Mutating a minibinder against a mycobacterial LuxR family regulator

The target is a LuxR family transcriptional regulator from Mycobacteriaceae, possibly a single domain of the full protein. The site is mostly helical, with several arginines and lysines arranged around a patch of aromatic and small residues.

Target sequence: MEESDALEELVRAHSDLERLTDELADARERRRTAAQRLIDGGRGTTWIAAQLGVTKQAVDGFVKYKQRKTHAEK

The starting design, a minibinder of 90 residues: SIDWAKVIKGMNREELKELFAKQFSQALDAYETYMDIDPEISNKLYNAGEKFDKVYELFEKYEGDEGLEEIKEALLDALNAFAEVKKLIA

Every structure and outcome here reflects a computed view of the interface, and none comes from a laboratory measurement. The binder meets the target through its second and third helices and the loop between them. Each candidate is made from the baseline, the best design so far, and compared with it.

The first candidate carries Ala21→Gly and Thr33→Ile, both in binder helix 2. Ala21 only grazes target Ala72, and Thr33 has no consistent contact with the target. Does this variant outperform the baseline at binding?

Yes, it is predicted to, and it becomes the baseline. Gly21 still only grazes target Ala72 and Ile33 finds no regular partner, so the contacts do not explain the gain.

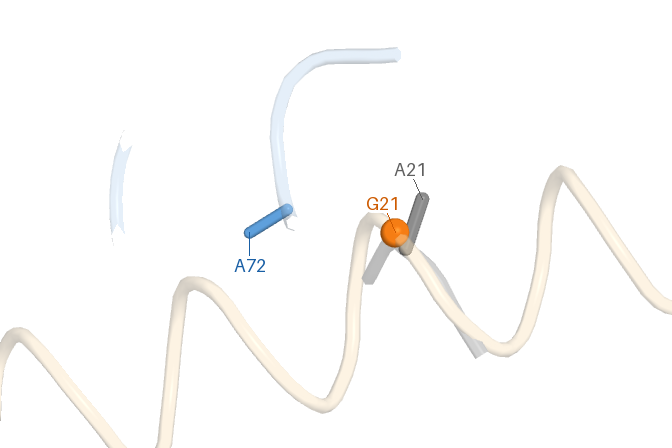
Binder Ala21→Gly beside target Ala72, with the old side chain in gray, the new residue in orange and the target in blue. These views use one predicted model apiece and draw its polar contacts as dashes; the description keeps to bonds found in a majority of the models.

Binder Glu32, in helix 2, makes a backbone hydrogen bond to target Arg28, and it both rests against and hydrogen bonds to target Tyr65. Is binding preserved with Glu32→Ser?

Yes, predicted binding is essentially preserved, and the baseline stays. Ser32 keeps the backbone bond and the packing but loses the hydrogen bond to target Tyr65, which suggests that this bond contributes little.

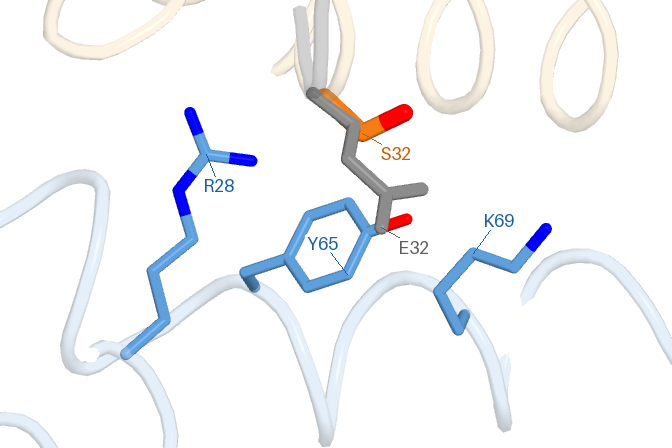
Binder Glu32→Ser with target Arg28, Tyr65 and Lys69.

The next candidate combines Phe24→Ile in binder helix 2 with Asp53→Gln and Tyr56→Asn in helix 3. Phe24 lies against target Arg68 and Ala72, Asp53 leans on that arginine and forms a salt bridge with it, and Tyr56 meets target His71. Is this a poorer binder?

Yes, a far poorer one in the prediction, and it is dropped. The binder can no longer be placed reliably on the target. Removing the aromatic rings and the negative charge probably undermines this end of the interface, though no single mutation can be blamed.

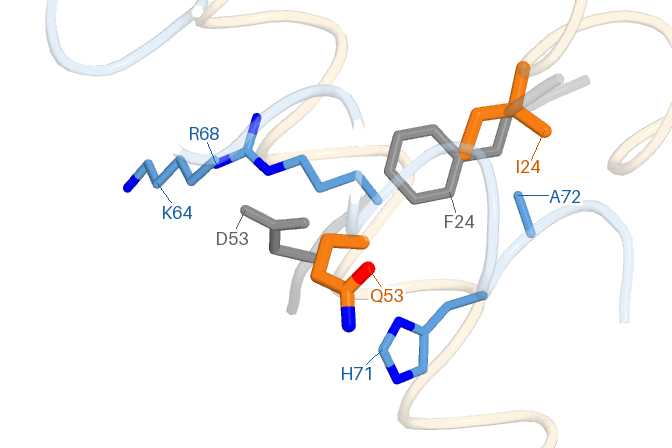
Binder Phe24→Ile and Asp53→Gln with target Lys64, Arg68, His71 and Ala72.

Back in binder helix 2, Gly21 brushes target Ala72, while Glu32 engages target Arg28 and Tyr65. Do Gly21→Ser and Glu32→Tyr together make a weaker or stronger partner?

Stronger, it appears from the modelling, and both mutations are carried forward. Ser21 hydrogen bonds to the backbone of target Ala72. Tyr32 gives up the hydrogen bond to target Tyr65, keeps the other contacts and now also lies against target Arg28. A small hydroxyl suits an exposed backbone, and an aromatic ring suits the flat face of an arginine, so either mutation could be helping.

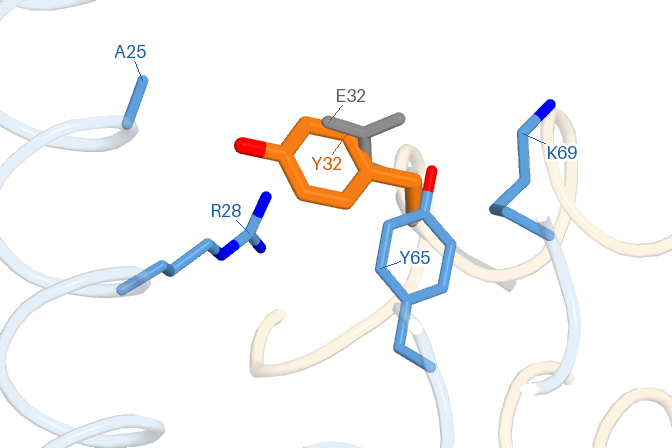
Binder Glu32→Tyr with target Ala25, Arg28, Tyr65 and Lys69.

Binder Asp36, in the loop, forms salt bridges with target Arg28 and Arg31, close to where binder Tyr32 rests on target Arg28 and Tyr65. Does a candidate with Tyr32→Glu and Asp36→Thr outperform the baseline?

No, it is predicted to underperform badly and is discarded. No dependable bound arrangement emerges. Earlier baselines tolerate Glu32, so the likelier cause is Thr36, which is neutral and cannot balance the arginines' charge.

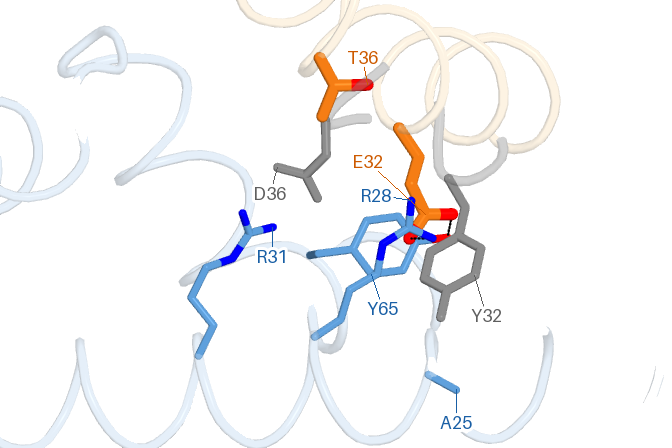
Binder Tyr32→Glu and Asp36→Thr with target Arg28, Arg31 and Tyr65.

In the same binder loop, Met35 makes a backbone hydrogen bond to target Arg28 and nestles against that residue and target Phe62. Is binding preserved with Met35→Gln alone?

No, predicted binding is greatly reduced, so Met35 stays. The modelled complex is too uncertain to read contacts from. Glutamine is about as long as methionine but ends in a polar amide, so this spot beside target Phe62 probably needs a nonpolar side chain.

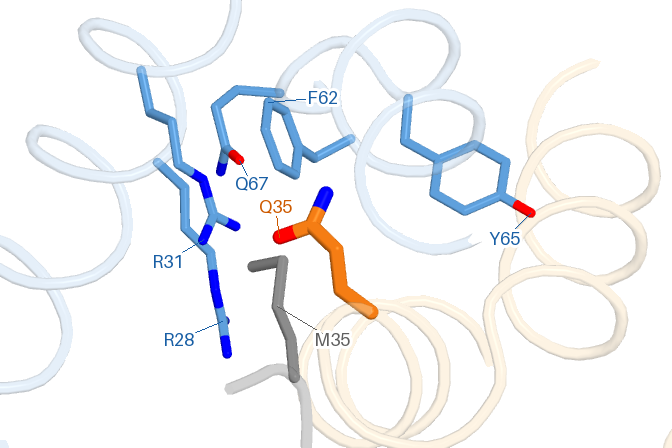
Binder Met35→Gln with target Arg28, Arg31, Phe62 and Tyr65.

Met35→Gln now comes with Asn43→Gln in binder helix 3 and Glu73→Ala in helix 4. Met35 sits against target Arg28 and Phe62, Asn43 touches target Gln57, and binder Glu73 has no lasting contact. Is this candidate a poorer binder?

Yes, it is computed to be much poorer, and none of the mutations is kept. Again the binder has no trustworthy placement. Met35→Gln is enough to do that alone, so little can be learned about its companions.

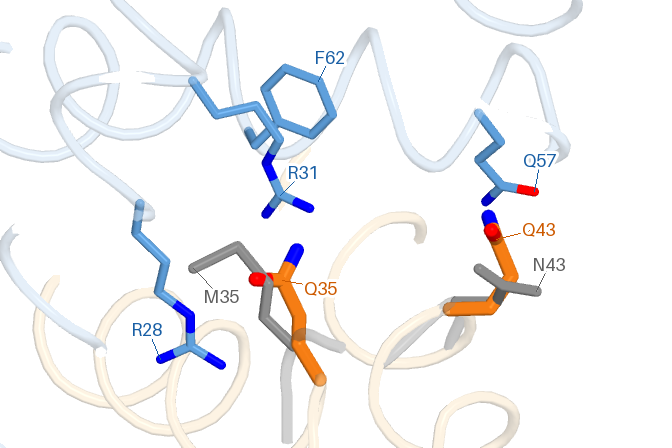
Binder Met35→Gln and Asn43→Gln, laid onto the earlier design's pose, with target Arg28, Arg31, Gln57 and Phe62.

Another candidate joins Met35→Phe to Asn47→Asp and Asp53→Val, the latter two in binder helix 3. Met35 contacts target Arg28 and Phe62, Asn47 hydrogen bonds to target Gln57, and Asp53 pairs with target Arg68. Is it a weaker or stronger partner?

Much weaker, according to the prediction, and the baseline stands. Phe35 contacts target Arg31, Ala58 and Phe62 but leaves Arg28. Asp47 only skims target Gln57, and Val53 touches target Arg68 without a salt bridge. New hydrogen bonds appear along binder helix 2, yet Tyr32 loses its backbone bond to target Arg28. The rigid ring may displace the loop, though the lost polar contacts could matter as much.

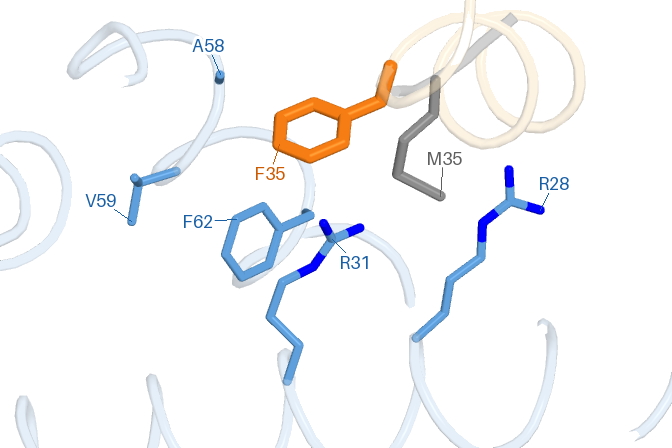
Binder Met35→Phe with target Arg28, Arg31, Ala58 and Phe62.

Binder Gly49, in helix 3, hardly reaches target Arg68, while binder Tyr32 lies against target Arg28 and Tyr65. Does the pair Tyr32→Glu and Gly49→Ala outperform the baseline?

No, the two designs are predicted to perform alike, and neither mutation is adopted. Glu32 trades packing against target Arg28 for a hydrogen bond to Tyr65, and Ala49 settles against target Arg68. Elsewhere, binder Met35 slips off target Phe62, and binder Glu50 nears the like charge of target Asp60. Gains and losses may be cancelling.

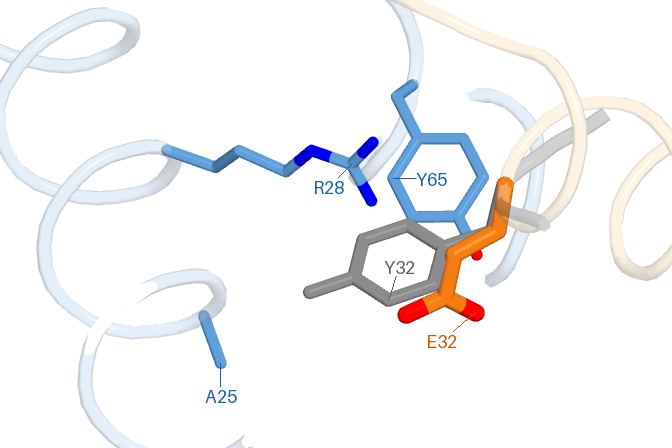
Binder Tyr32→Glu with target Ala25, Arg28 and Tyr65.

Binder Gln26 belongs to helix 2 but makes no sustained contact with the target. Is binding preserved with Gln26→Glu?

Yes, modelled binding is essentially unchanged, and the baseline keeps Gln26. The glutamate finds no partner either, so its charge is presumably too far from the target's basic residues to matter.

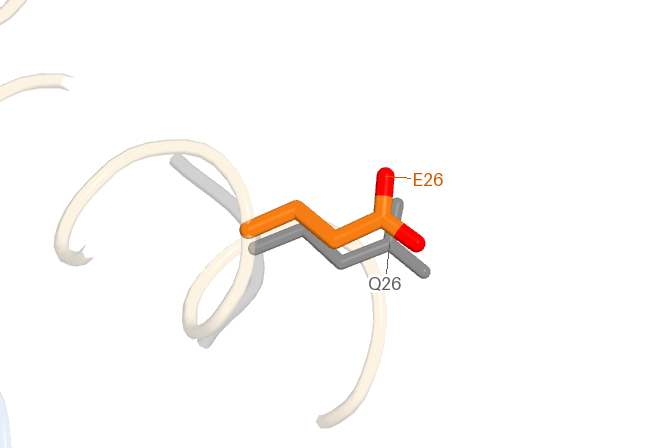
Binder Gln26→Glu, with no target residue close enough to be drawn.

The following candidate has Ser21→Ile, Phe24→Leu and Glu50→Gln. Binder Ser21 bonds to the backbone of target Ala72, Phe24 covers target Arg68 and Ala72, and Glu50, in helix 3, just brushes that arginine. Is this a poorer binder?

Yes, it is expected to bind far more poorly and is set aside. Ile21 contacts target Ala72 and Lys74 but has no hydroxyl for the hydrogen bond. Leu24 meets target His71 and Ala72 and abandons Arg68, while Gln50 remains peripheral. Losing the hydroxyl, the ring or both is a plausible cause.

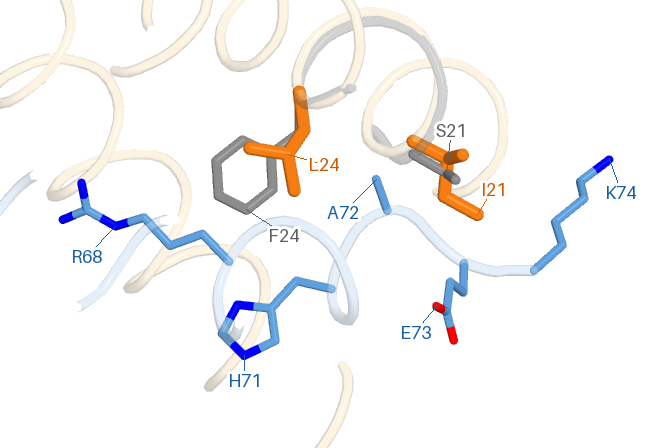
Binder Phe24→Leu and Ser21→Ile with target Arg68, His71, Ala72 and Lys74.

Binder Asn43 rests against target Gln57, whereas Gln23 in binder helix 2 and Glu84 in helix 4 have no regular target contact. Do Gln23→Glu, Asn43→Gln and Glu84→Ala make a weaker or stronger partner?

Stronger, the prediction suggests, and all three enter the baseline. Gln43 still rests against target Gln57, and the other two stay out of contact. Binder Tyr46 gains packing and Asp53 a salt bridge with target Lys64, while binder Asn47 loses its bond to target Gln57. These indirect shifts may help, but they cannot be traced to one mutation.

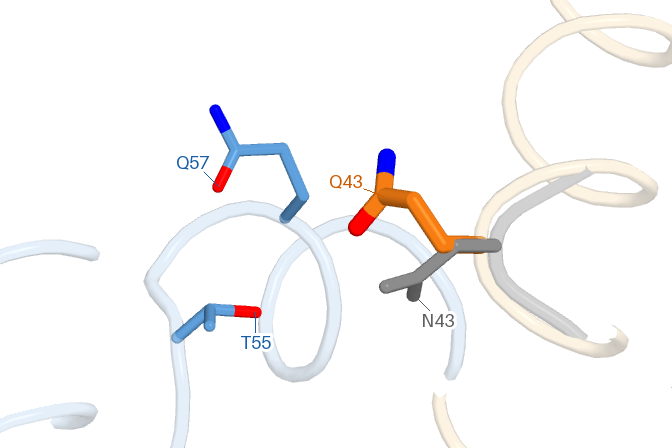
Binder Asn43→Gln with target Thr55 and Gln57.

Binder Tyr46, in helix 3, spreads over target Gln57, Asp60, Gly61, Lys64 and Arg68 and hydrogen bonds to Asp60. Binder Met35 still adjoins target Arg28 and Phe62. Does a candidate with Met35→Gln and Tyr46→Gln outperform the baseline?

No, it falls far short in the modelling and is rejected. No convincing complex forms. Losing the broad tyrosine ring could well hurt, but Met35→Gln is already damaging alone and masks any such effect.

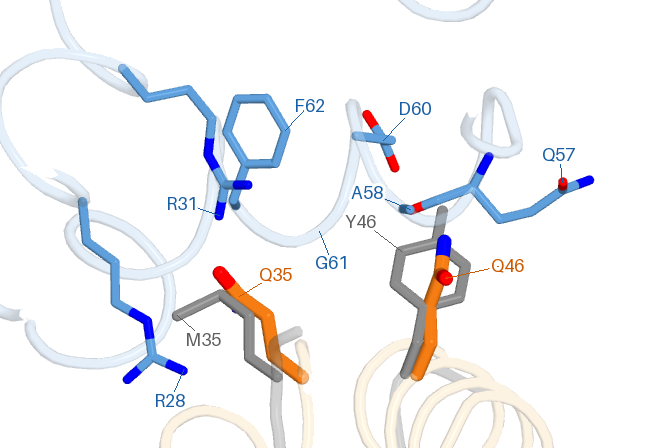
Binder Tyr46→Gln and Met35→Gln, laid onto the earlier design's pose, with target Arg28, Gln57, Asp60, Gly61 and Phe62.

Binder Gly49 has no side chain and makes only glancing contact with target Arg68. Is binding preserved with Gly49→Ile?

Predicted binding is preserved and improved, and Ile49 joins the baseline. It presses against target Arg68, although binder Tyr46 loses its packing with target Lys64 and Arg68, and binder Tyr31 with target Tyr65. Isoleucine probably fills space beside the arginine's hydrocarbon stem, and replacing glycine may also steady the helix. Alanine reaches the same arginine without a net gain, but it is smaller and comes paired with Tyr32→Glu.

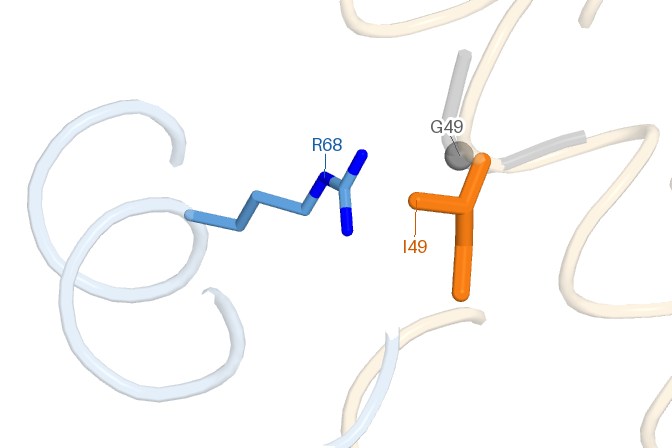
Binder Gly49→Ile with target Arg68.

In this baseline, binder Gln43 only skims target Thr55 and Gln57. Does the reversal Gln43→Asn give a poorer binder?

No, an equivalent one by prediction, and Gln43 remains. The shorter asparagine has no persistent target contact, which implies that this position now contributes little.

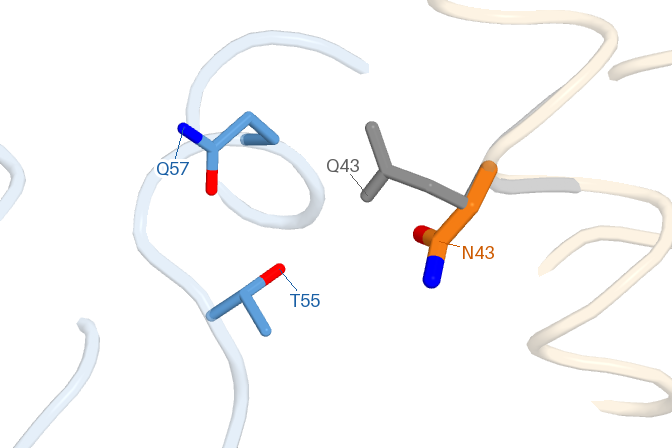
Binder Gln43→Asn with target Thr55 and Gln57.

Binder Asp36 forms salt bridges with target Arg28 and Arg31, as binder Asp53 does with target Arg68. Do Asp36→Met and Asp53→Leu make a weaker or stronger partner?

Far weaker, as computed, and both aspartates stay. The binder's position on the target becomes uncertain. Hydrophobic side chains probably cannot stand in for charge pairing with these arginines, though each mutation's share is unknown.

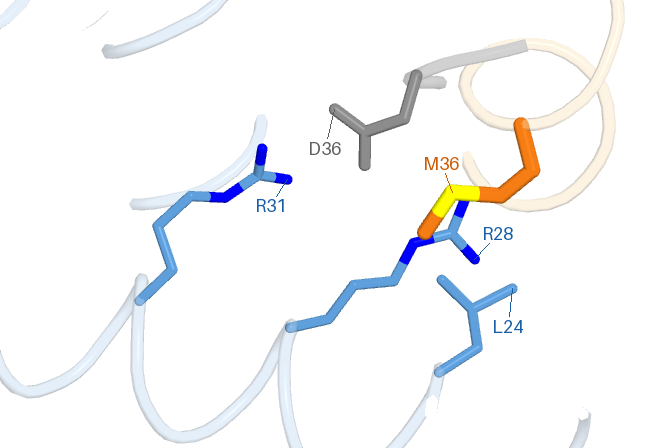
Binder Asp36→Met, laid onto the earlier design's pose, with target Leu24, Arg28 and Arg31.

Binder Tyr31, in helix 2, lies over target Gly61. Binder Tyr32 contacts target Arg28 and Tyr65, and binder Met35 contacts target Arg28 and Phe62. Does a candidate with Tyr31→Trp, Tyr32→Glu and Met35→Leu outperform the baseline?

No, it is predicted to underperform by a wide margin and is not kept. Trp31 extends to target Phe62 and Tyr65, and Glu32 adds a hydrogen bond to that tyrosine. Leu35 touches target Ala58 and Phe62 but loses both the packing and the backbone bond with Arg28, and binder Asp53 no longer leans on target Arg68. Like phenylalanine, leucine hints that being nonpolar is not enough at position 35, although the bulky tryptophan may also be responsible.

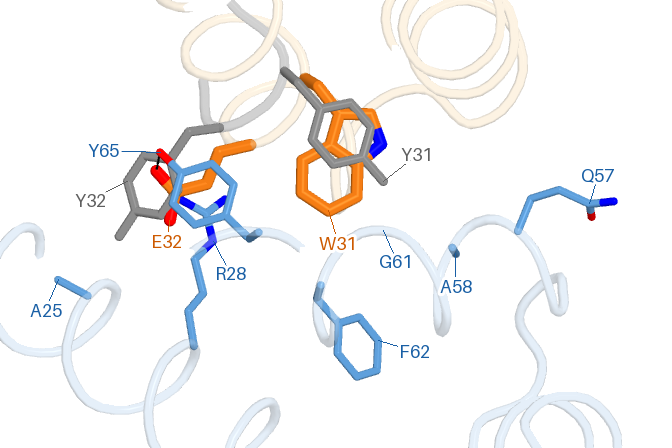
Binder Tyr31→Trp and Tyr32→Glu with target Arg28, Gly61, Phe62 and Tyr65.

The best design overall is the baseline established by Gly49→Ile. It differs from the start by Ala21→Ser, Gln23→Glu, Glu32→Tyr, Thr33→Ile, Asn43→Gln, Gly49→Ile and Glu84→Ala. Its interface is modelled with confidence, and it is predicted to bind far better than the starting design.

Its sequence: SIDWAKVIKGMNREELKELFSKEFSQALDAYYIYMDIDPEISQKLYNAIEKFDKVYELFEKYEGDEGLEEIKEALLDALNAFAAVKKLIA

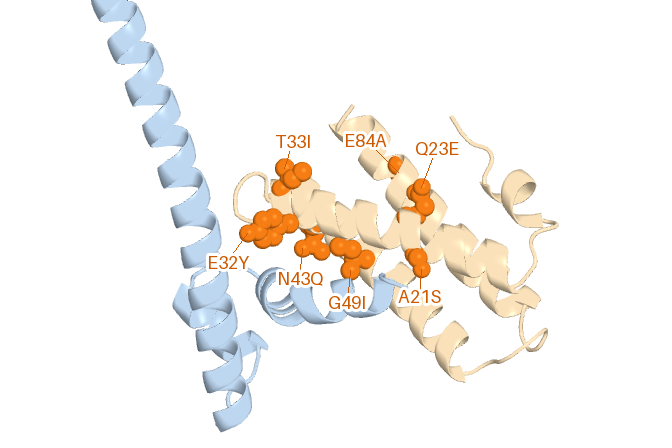
The final complex, with the target in pale blue, the binder in pale orange and the side chains that differ from the start as orange spheres.

The predictions favor a binder that offers this target's arginines both opposite charge and a surface to lie against. Binder Asp36 pairs with target Arg28 and Arg31, while binder Tyr32 and Met35 flank Arg28. Binder Asp53 pairs with target Arg68, which is also covered by binder Phe24 and Ile49. The clearest evidence, from single mutations, supports a flexible, nonpolar methionine at 35 and a hydrophobic isoleucine in place of glycine at 49. Support for acids at 36 and 53, aromatic rings at 24 and 32, and a small hydrogen bonding residue at 21 comes from combined mutations, and position 32 tolerates other side chains.

The best model also keeps binder Leu28, Tyr31, Tyr46 and Tyr56 packed along the target surface from Gln57 to His71, with binder Glu18 and Asp29 paired to target Lys74 and Lys69, though none of these is tested alone. The predictions disfavor glutamine at binder position 35, along with combinations that pull that position away from target Arg28, neutralize the aspartates facing the arginines, or replace the ring of binder Phe24 with an aliphatic side chain.